# A nanobody against a DUF2267 protein

The target is a DUF2267 domain-containing protein from Alphaproteobacteria. Its binding site is mostly helical and rich in leucine, with lysine, serine and histidine supplying polar groups.

Target sequence: MDVQDIVNTVSQKAGLDQATTEKVVGTIFSVLEHEAEGTSASSFFAKIPGADALAQKYDVMAAPAGGGGGFLSSLQGALGGVLGEKAGALVNGLAALKASGLDLAQIQKAGETLVQQAEAAAGPDLTNQVLGSVPSLKSHLGLG

Starting nanobody: EVQLVESGGGLVQAGGSLRLSCVASGIIAYYNVIAWYRQPPGNERDWVATIYEGVTAYADSVKGRFTVSRDNAKNTLYLQMNSLEPEDTATYYCWDFFYDIWGQGTLVTVSS

Predicted structure:
Amino acid sequence: MDVQDIVNTVSQKAGLDQATTEKVVGTIFSVLEHEAEGTSASSFFAKIPGADALAQKYDVMAAPAGGGGGFLSSLQGALGGVLGEKAGALVNGLAALKASGLDLAQIQKAGETLVQQAEAAAGPDLTNQVLGSVPSLKSHLGLG
Amino acid sequence: EVQLVESGGGLVQAGGSLRLSCVASGIIAYYNVIAWYRQPPGNERDWVATIYEGVTAYADSVKGRFTVSRDNAKNTLYLQMNSLEPEDTATYYCWDFFYDIWGQGTLVTVSS
């Protein structure tokens, strides 16, 4: 099971177009890559061919934040500088998910489907270990 | 549903102190970026402070006087306001970044 198989399944089950799904999955993988602990993250991405490339394409630390309003732009600047590099990736990822145009139910369905596919590809133990290292992201996806 | 409820506002003399509360429901406050804003009478809402996990940030106008904290057991945030000035008179709101949800606000009046 490669990353494109995962994107296709998430697109189908969450009712999202391919481009939007790719951004959401890539953003989530980018947050995991920046925030999850080293060898478990490396082992996880090794089980999903193309996942590393997708995370790099949607790197939350390389891209400027999406089109939030004045409050959001001002707040993101202050938060990014204060929260440091690890919290910065997570905050940027949450901002990107919020900017995706999806409602909360769609984000949570996409996250739920992504985790189910990741468990099928990498096994539940490794998947839970990686998600457990980023509890704020897990919570925002409706997974705990 | 996600809800934020502020309380603790009131009338206080200049130089005094007040602690505001923001009770969150439908989310785990620790995992969310939550901020305090204030709206002085006849003005726009101004950012006051933000908390996310163990990290905080403050507007220059309140640094050293205001402290934001969280009680995870009560899923509640606090804004401790010390050395209050008449310019701190405003309705104070808490706000969740991701869900874009505001509380109803609590009025703080600082008299000279």
């Amino acid at each position: 099971m490669d990353v494109q198989d995962i994107v296709n399944t998430v697109s189908q089950k969450a009712g999202l177009d391919q481009a939007t799904t790719e951004k959401v999955v890539g953003t989530i993988f980018s947050v995991l890559e920046h925030e999850a602990e080293g060898t478990s993250a490396s082992s996880f991405f090794a089980k999903i061919p193309g996942a590393d490339a997708l995370a790099q394409k949607y790197d939350v630390m390389a891209a400027p934040a999406g089109g939030g309003g004045g409050f959001l732009s001002s707040l993101q600047g202050a938060l990014g500088g204060v929260l440091g590099e690890k919290a910065g990736a997570l905050v940027n990822g949450l901002a990107a998910l919020k900017a995706s145009g999806l409602d909360l139910a769609q984000i949570q369905k996409a996250g739920e489907t992504l985790v189910q596919q990741a468990e099928a590809a990498a096994g539940p133990d490794l998947t839970n270990q990686v998600l457990g290292s980023v509890p704020s992201l897990k919570s925002h996806l409706g997974l705990g | 549903e996600v809800q934020l409820v502020e309380s603790g506002g009131g009338l206080v003399q200049a130089g005094g102190s007040l602690r505001l509360s923001c009770v969150a429901s439908g989310i785990i406050a620790y995992y969310n970026v939550i901020a305090w804003y204030r709206q002085p009478p006849g003005n726009e809402r101004d950012w006051v402070a933000t908390i996310y996990e163990g990290v905080t940030a403050y507007a220059d106008s309140v640094k050293g006087r205001f402290t934001v904290s969280r009680d995870n057991a009560k899923n509640t945030l606090y804004l401790q306001m010390n050395s209050l000035e008449p310019e701190d008179t405003a309705t104070y709101y808490c706000w969740d970044f991701f869900y874009d949800i505001w509380g109803q606000g609590t009025l703080v009046t600082v008299s000279s």

All structures here are computed models, and all binding outcomes are predictions drawn from them. Numbering is sequential along each chain, with no antibody scheme. Every mutation is in the binder, and each design is built on and compared with the reference, the best design so far.

## CDR3 and CDR2

We begin with E53Q and F98W. Glu53, in CDR2, grazes the target's Ser136, while Phe98, in CDR3, rests against the target's Leu94, Lys98, Leu104 and His140. Which bin does this design belong in: stronger, weaker or unchanged?

Stronger, by a wide predicted margin, so both mutations enter the reference. Gln53 still only grazes Ser136. Trp98 keeps the old contacts, reaches Leu97 and Ile107, and hydrogen-bonds to the target's His140 backbone and, through its own backbone, to Lys98. The binder's Asn32 loses its hydrogen bond to His140. Tryptophan looks responsible, but this pair alone cannot show that.

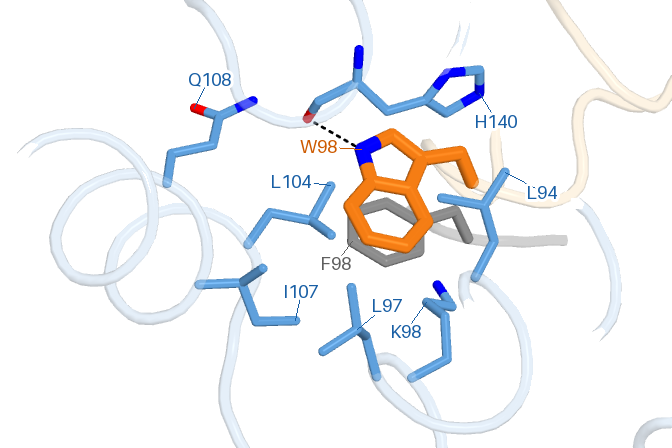
F98W beside the target's Leu94, Leu97, Lys98, Leu104, Ile107 and His140, with the old side chain gray, the new one orange and target residues blue. Here and below, any dashes link polar atoms that lie close in one sampled model; the description keeps to bonds found in a majority of the models.

Now apply W98F, keeping Gln53 and removing the indole ring from that cluster of target residues. What is the predicted consequence for binding?

Decline, and a steep one. Phe98 touches only Leu94 and His140, and both hydrogen bonds from this position disappear. This isolates tryptophan's contribution: its larger ring probably fills the hydrophobic pocket better while offering an NH donor that phenylalanine lacks.

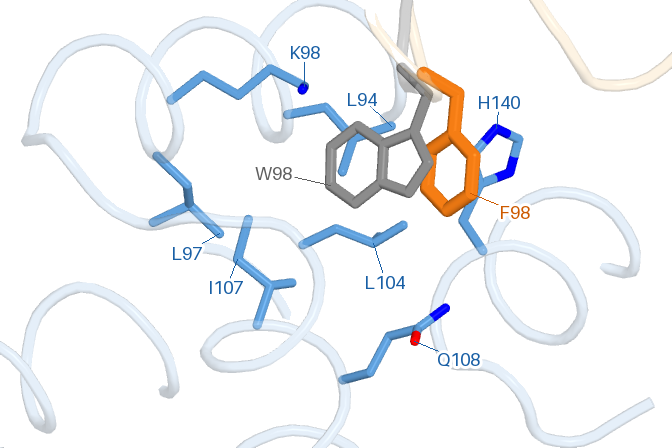
W98F among the target's Leu94, Leu97, Lys98, Leu104, Ile107 and His140.

Suppose W98F comes with T56I. Thr56, in CDR2, has no steady target contact, whereas Trp98 occupies the pocket. Does the binder become less sticky?

Yes, much less sticky in the prediction. Ile56 finds no lasting partner either, and Phe98 reaches only Leu94, Leu104 and His140. Losing tryptophan is a sufficient explanation, so we learn little about isoleucine.

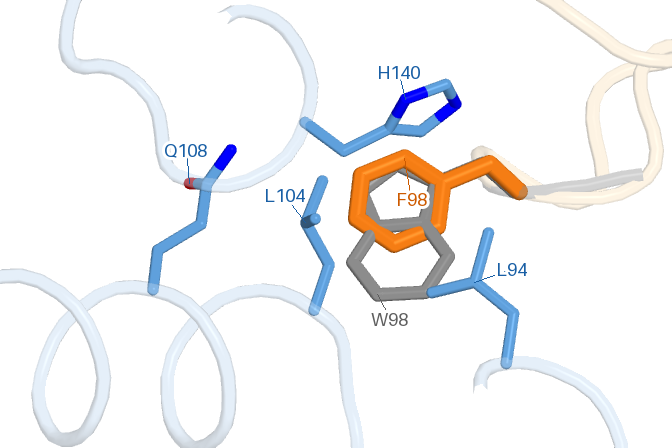
W98F near the target's Leu94, Leu104 and His140, with the old binder laid onto the new pose.

Pair W98F instead with V55L, at a CDR2 valine that just brushes the target's Lys86 in this model. Which binds more strongly, variant or reference?

The reference, and the predicted gap is large. Leu55 settles against the target's Val82 and Lys86, but Phe98 again misses Leu97 and Ile107. The added surface contact apparently cannot compensate.

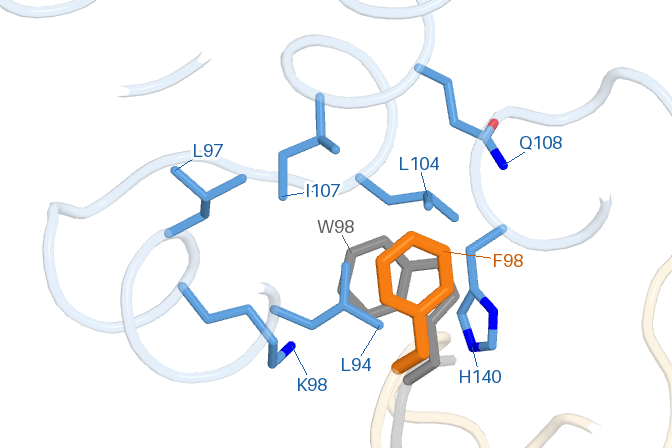
W98F in the second pairing, with the target's Leu94, Leu97, Lys98, Leu104, Ile107 and His140.

## CDR1

The binder's Asn32 makes only glancing contact with the target's His140. Would N32Y be a gain or a loss?

A predicted gain, and Tyr32 joins Gln53 and Trp98 in the reference. It lies against the target's Ser139 and His140 and hydrogen-bonds to both the side chain and backbone of Ser139. Tyrosine's reach, ring and hydroxyl seem to suit this polar edge.

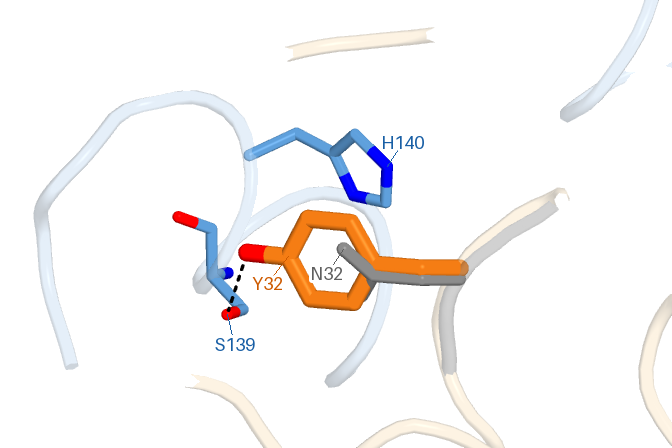
N32Y beside the target's Ser139 and His140, with the old binder laid onto the new pose.

## The central hydrophobic face

Phe97, in CDR3, nestles against the target's Phe71, Leu94, Ala95 and Lys98, and its backbone hydrogen-bonds to Lys98. Where would you sort F97N: stronger, weaker or unchanged?

Much weaker, by prediction. Asn97 keeps the backbone bond but loses all the packing. A small amide is probably poor cover for this oily surface.

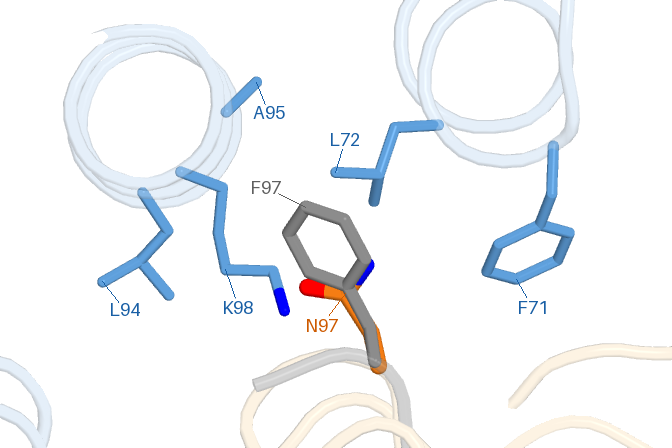
F97N with the target's Phe71, Leu72, Leu94, Ala95 and Lys98.

In the current reference, the binder's Val55 contacts the target's Ala78, Leu79 and Leu83. What verdict describes the effect of V55T?

None: predicted binding is about the same, and the reference keeps valine. Thr55 touches Val82 instead. Threonine shares valine's size and branching, which may make its hydroxyl tolerable here.

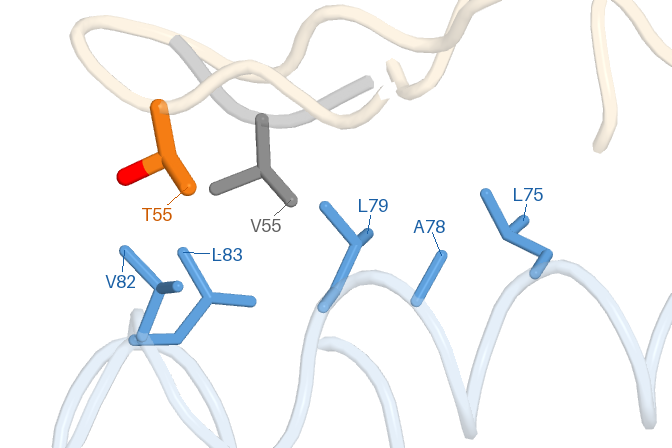
V55T near the target's Leu75, Ala78, Leu79, Val82 and Leu83.

W98L puts an aliphatic side chain where the binder's tryptophan spans the pocket from Leu94 to His140. Is the binder now less sticky?

Yes, it is expected to be far less sticky. Leu98 touches only Leu94 and His140 and makes neither hydrogen bond. The binder's Tyr31 also loses its backbone bond to the target's Ser136. Hydrophobicity alone appears insufficient.

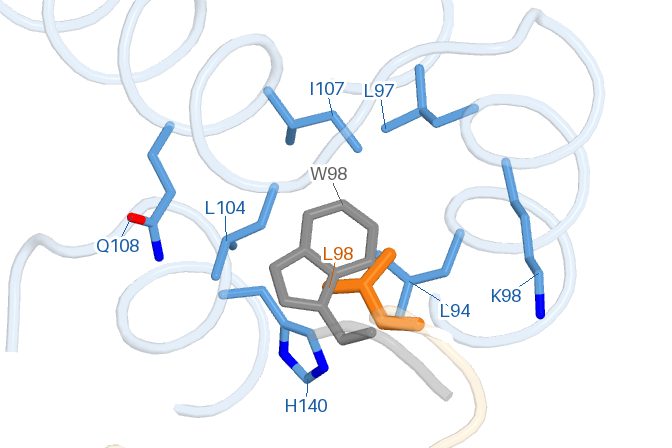
W98L among the target's Leu94, Leu97, Lys98, Leu104, Ile107 and His140.

Consider T56I with W98F again, now with Tyr32 present. Thr56 skims the target's Ala78, and Trp98 holds its usual pocket contacts. How does this variant rank against the reference?

The reference is predicted to bind far more strongly. The variant's placement is too uncertain for us to interpret its contacts, though the outcome agrees with the earlier W98F designs.

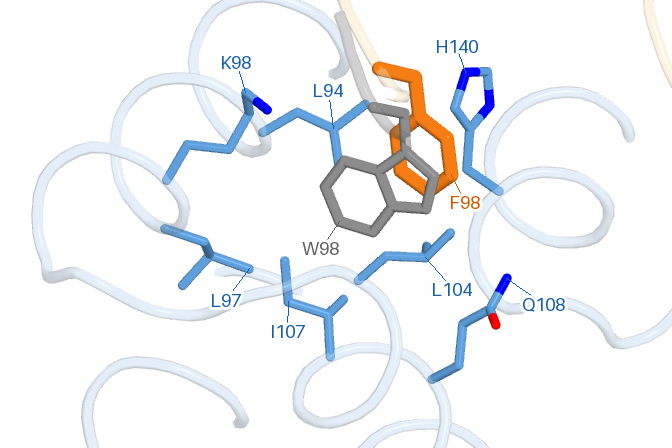
W98F with the target's Leu94, Leu97, Lys98, Leu104, Ile107 and His140.

W98T replaces the same pocket-filling ring with a small, polar side chain. Gain or loss?

A predicted loss, though milder than with phenylalanine or leucine. Thr98 misses Leu97 and Ile107 but touches Leu94, Leu104 and His140, keeps the backbone bond to Lys98 and hydrogen-bonds to His140. Those bonds may soften the cost, suggesting that this position rewards polar contacts as well as bulk.

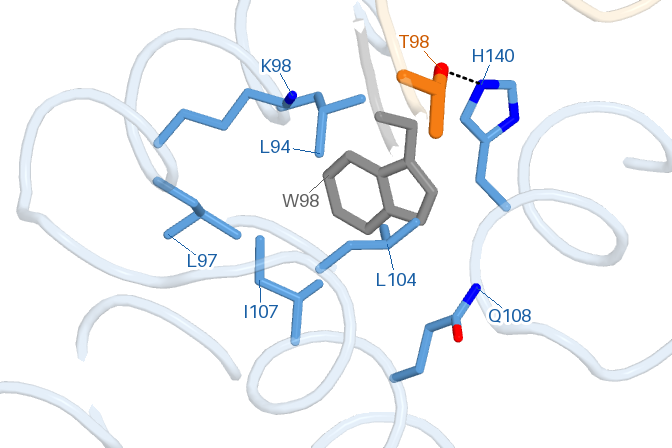
W98T among the target's Leu94, Leu97, Lys98, Leu104, Ile107 and His140.

## The CDR2 patch

V55W brings a bulky ring to the spot where valine meets the target's Ala78, Leu79 and Leu83. Stronger binder, weaker binder or no change?

A far weaker binder in the model. Trp55 contacts Leu79 and Val82, while the binder's Tyr32 loses its bond to the Ser139 backbone. Since threonine is tolerated, excess size is a plausible cause.

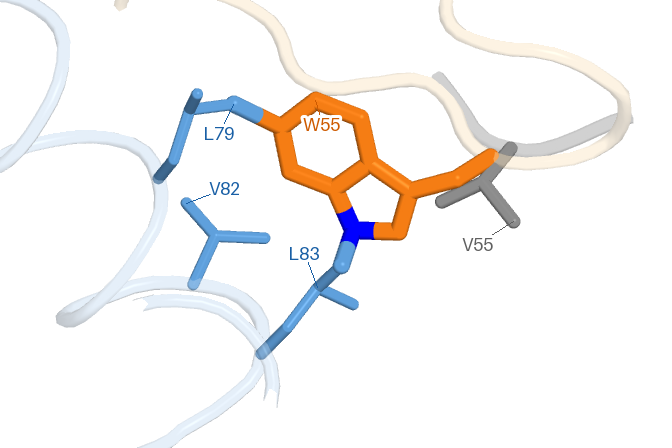
V55W near the target's Leu79, Val82 and Leu83, with the old binder laid onto the new pose.

The binder's Tyr52 lies across the target's Leu75, Leu79, Leu90 and Val91. Can you sum up the effect of Y52T?

Decline, predicted to be severe. Thr52 retains only Val91 and the binder shifts, bringing its framework Trp47 onto the target's Leu79 and Gly80 while Tyr32 stops packing against Ser139. The broad ring probably helps hold the pose.

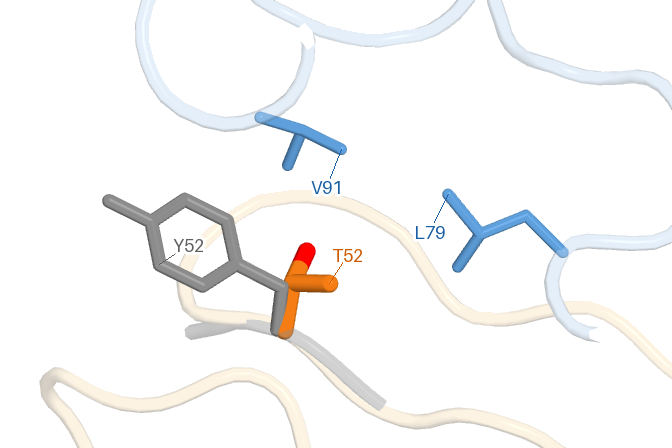
Y52T beside the target's Leu79 and Val91, with the old binder laid onto the new pose.

## Across the three loops

Take Y32S and F97I together. Tyr32 engages the target's Ser139 and His140, and Phe97 covers its Phe71, Leu94, Ala95 and Lys98. Does the binder lose stickiness?

Yes, a great deal by prediction. Ser32 scarcely reaches His140, and Ile97 touches only the target's Leu72. Both positions give up their main contacts, so we cannot divide the blame.

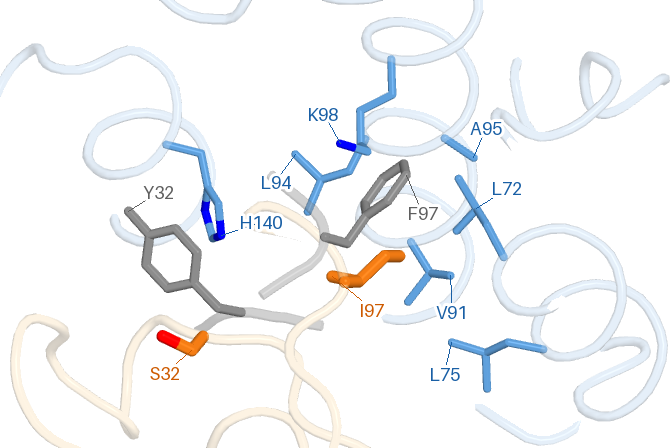
F97I and Y32S with the target's Leu72, Leu75, Val91, Leu94, Ala95, Lys98 and His140.

Y32R and W98D place charges at the binder's Ser139 contact and in the pocket around Leu94 and Leu104. Which comes out ahead, variant or reference?

The reference, with much stronger predicted binding. Arg32 preserves both bonds to Ser139. Asp98 hydrogen-bonds to His140 but abandons Leu94, Leu97, Lys98 and Ile107. A carboxylate in this hydrophobic pocket is the likelier problem, although neither mutation is tested alone.

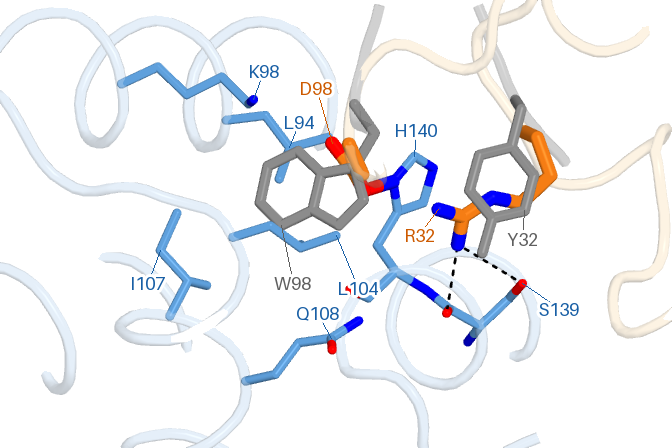
W98D and Y32R with the target's Leu94, Lys98, Leu104, Ile107, Ser139 and His140.

Y52N substitutes an amide for the ring covering the target's Leu75, Leu79, Leu90 and Val91. Would that be a gain or a loss?

A large predicted loss. Asn52 touches Val82 and Val91 and hydrogen-bonds to the Val82 backbone, but the leucine contacts vanish and the pose moves. As with threonine, a short polar side chain seems unable to replace the ring.

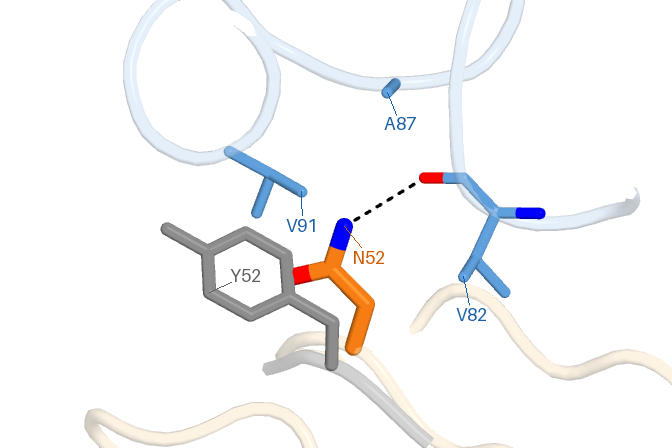
Y52N near the target's Val82, Ala87 and Val91, with the old binder laid onto the new pose.

## What this target wants

The best design carries N32Y, E53Q and F98W. It is predicted to bind far better than the starting nanobody, with a confidently modeled interface.

Final sequence: EVQLVESGGGLVQAGGSLRLSCVASGIIAYYYVIAWYRQPPGNERDWVATIYQGVTAYADSVKGRFTVSRDNAKNTLYLQMNSLEPEDTATYYCWDFWYDIWGQGTLVTVSS

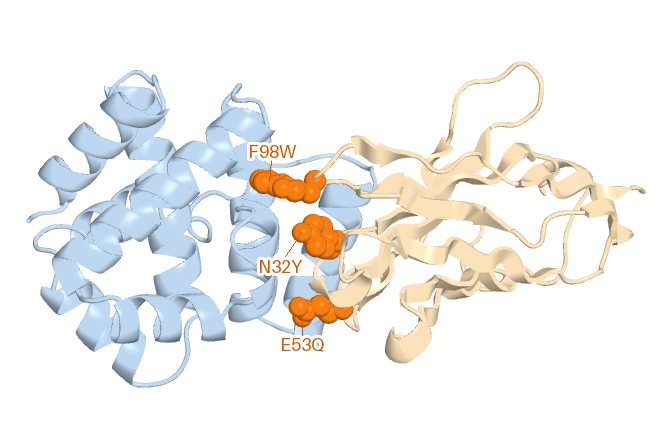
The final complex, with the target pale blue, the binder pale orange and side chains that differ from the start as orange spheres.

The predictions favor aromatic side chains at four binder positions. Trp98 fills the pocket formed by the target's Leu94, Leu97, Leu104 and Ile107 while hydrogen-bonding at Lys98 and His140. Phe97 covers the patch around Phe71 and Ala95, Tyr52 spans the leucines near Val91, and Tyr32 combines packing with hydrogen bonds at Ser139.

At binder position 55, they favor something compact, either valine or threonine, and Gln53 has no demonstrated benefit of its own. They argue against replacing Trp98, putting short polar residues at 52 or 97, or placing a bulky ring at 55.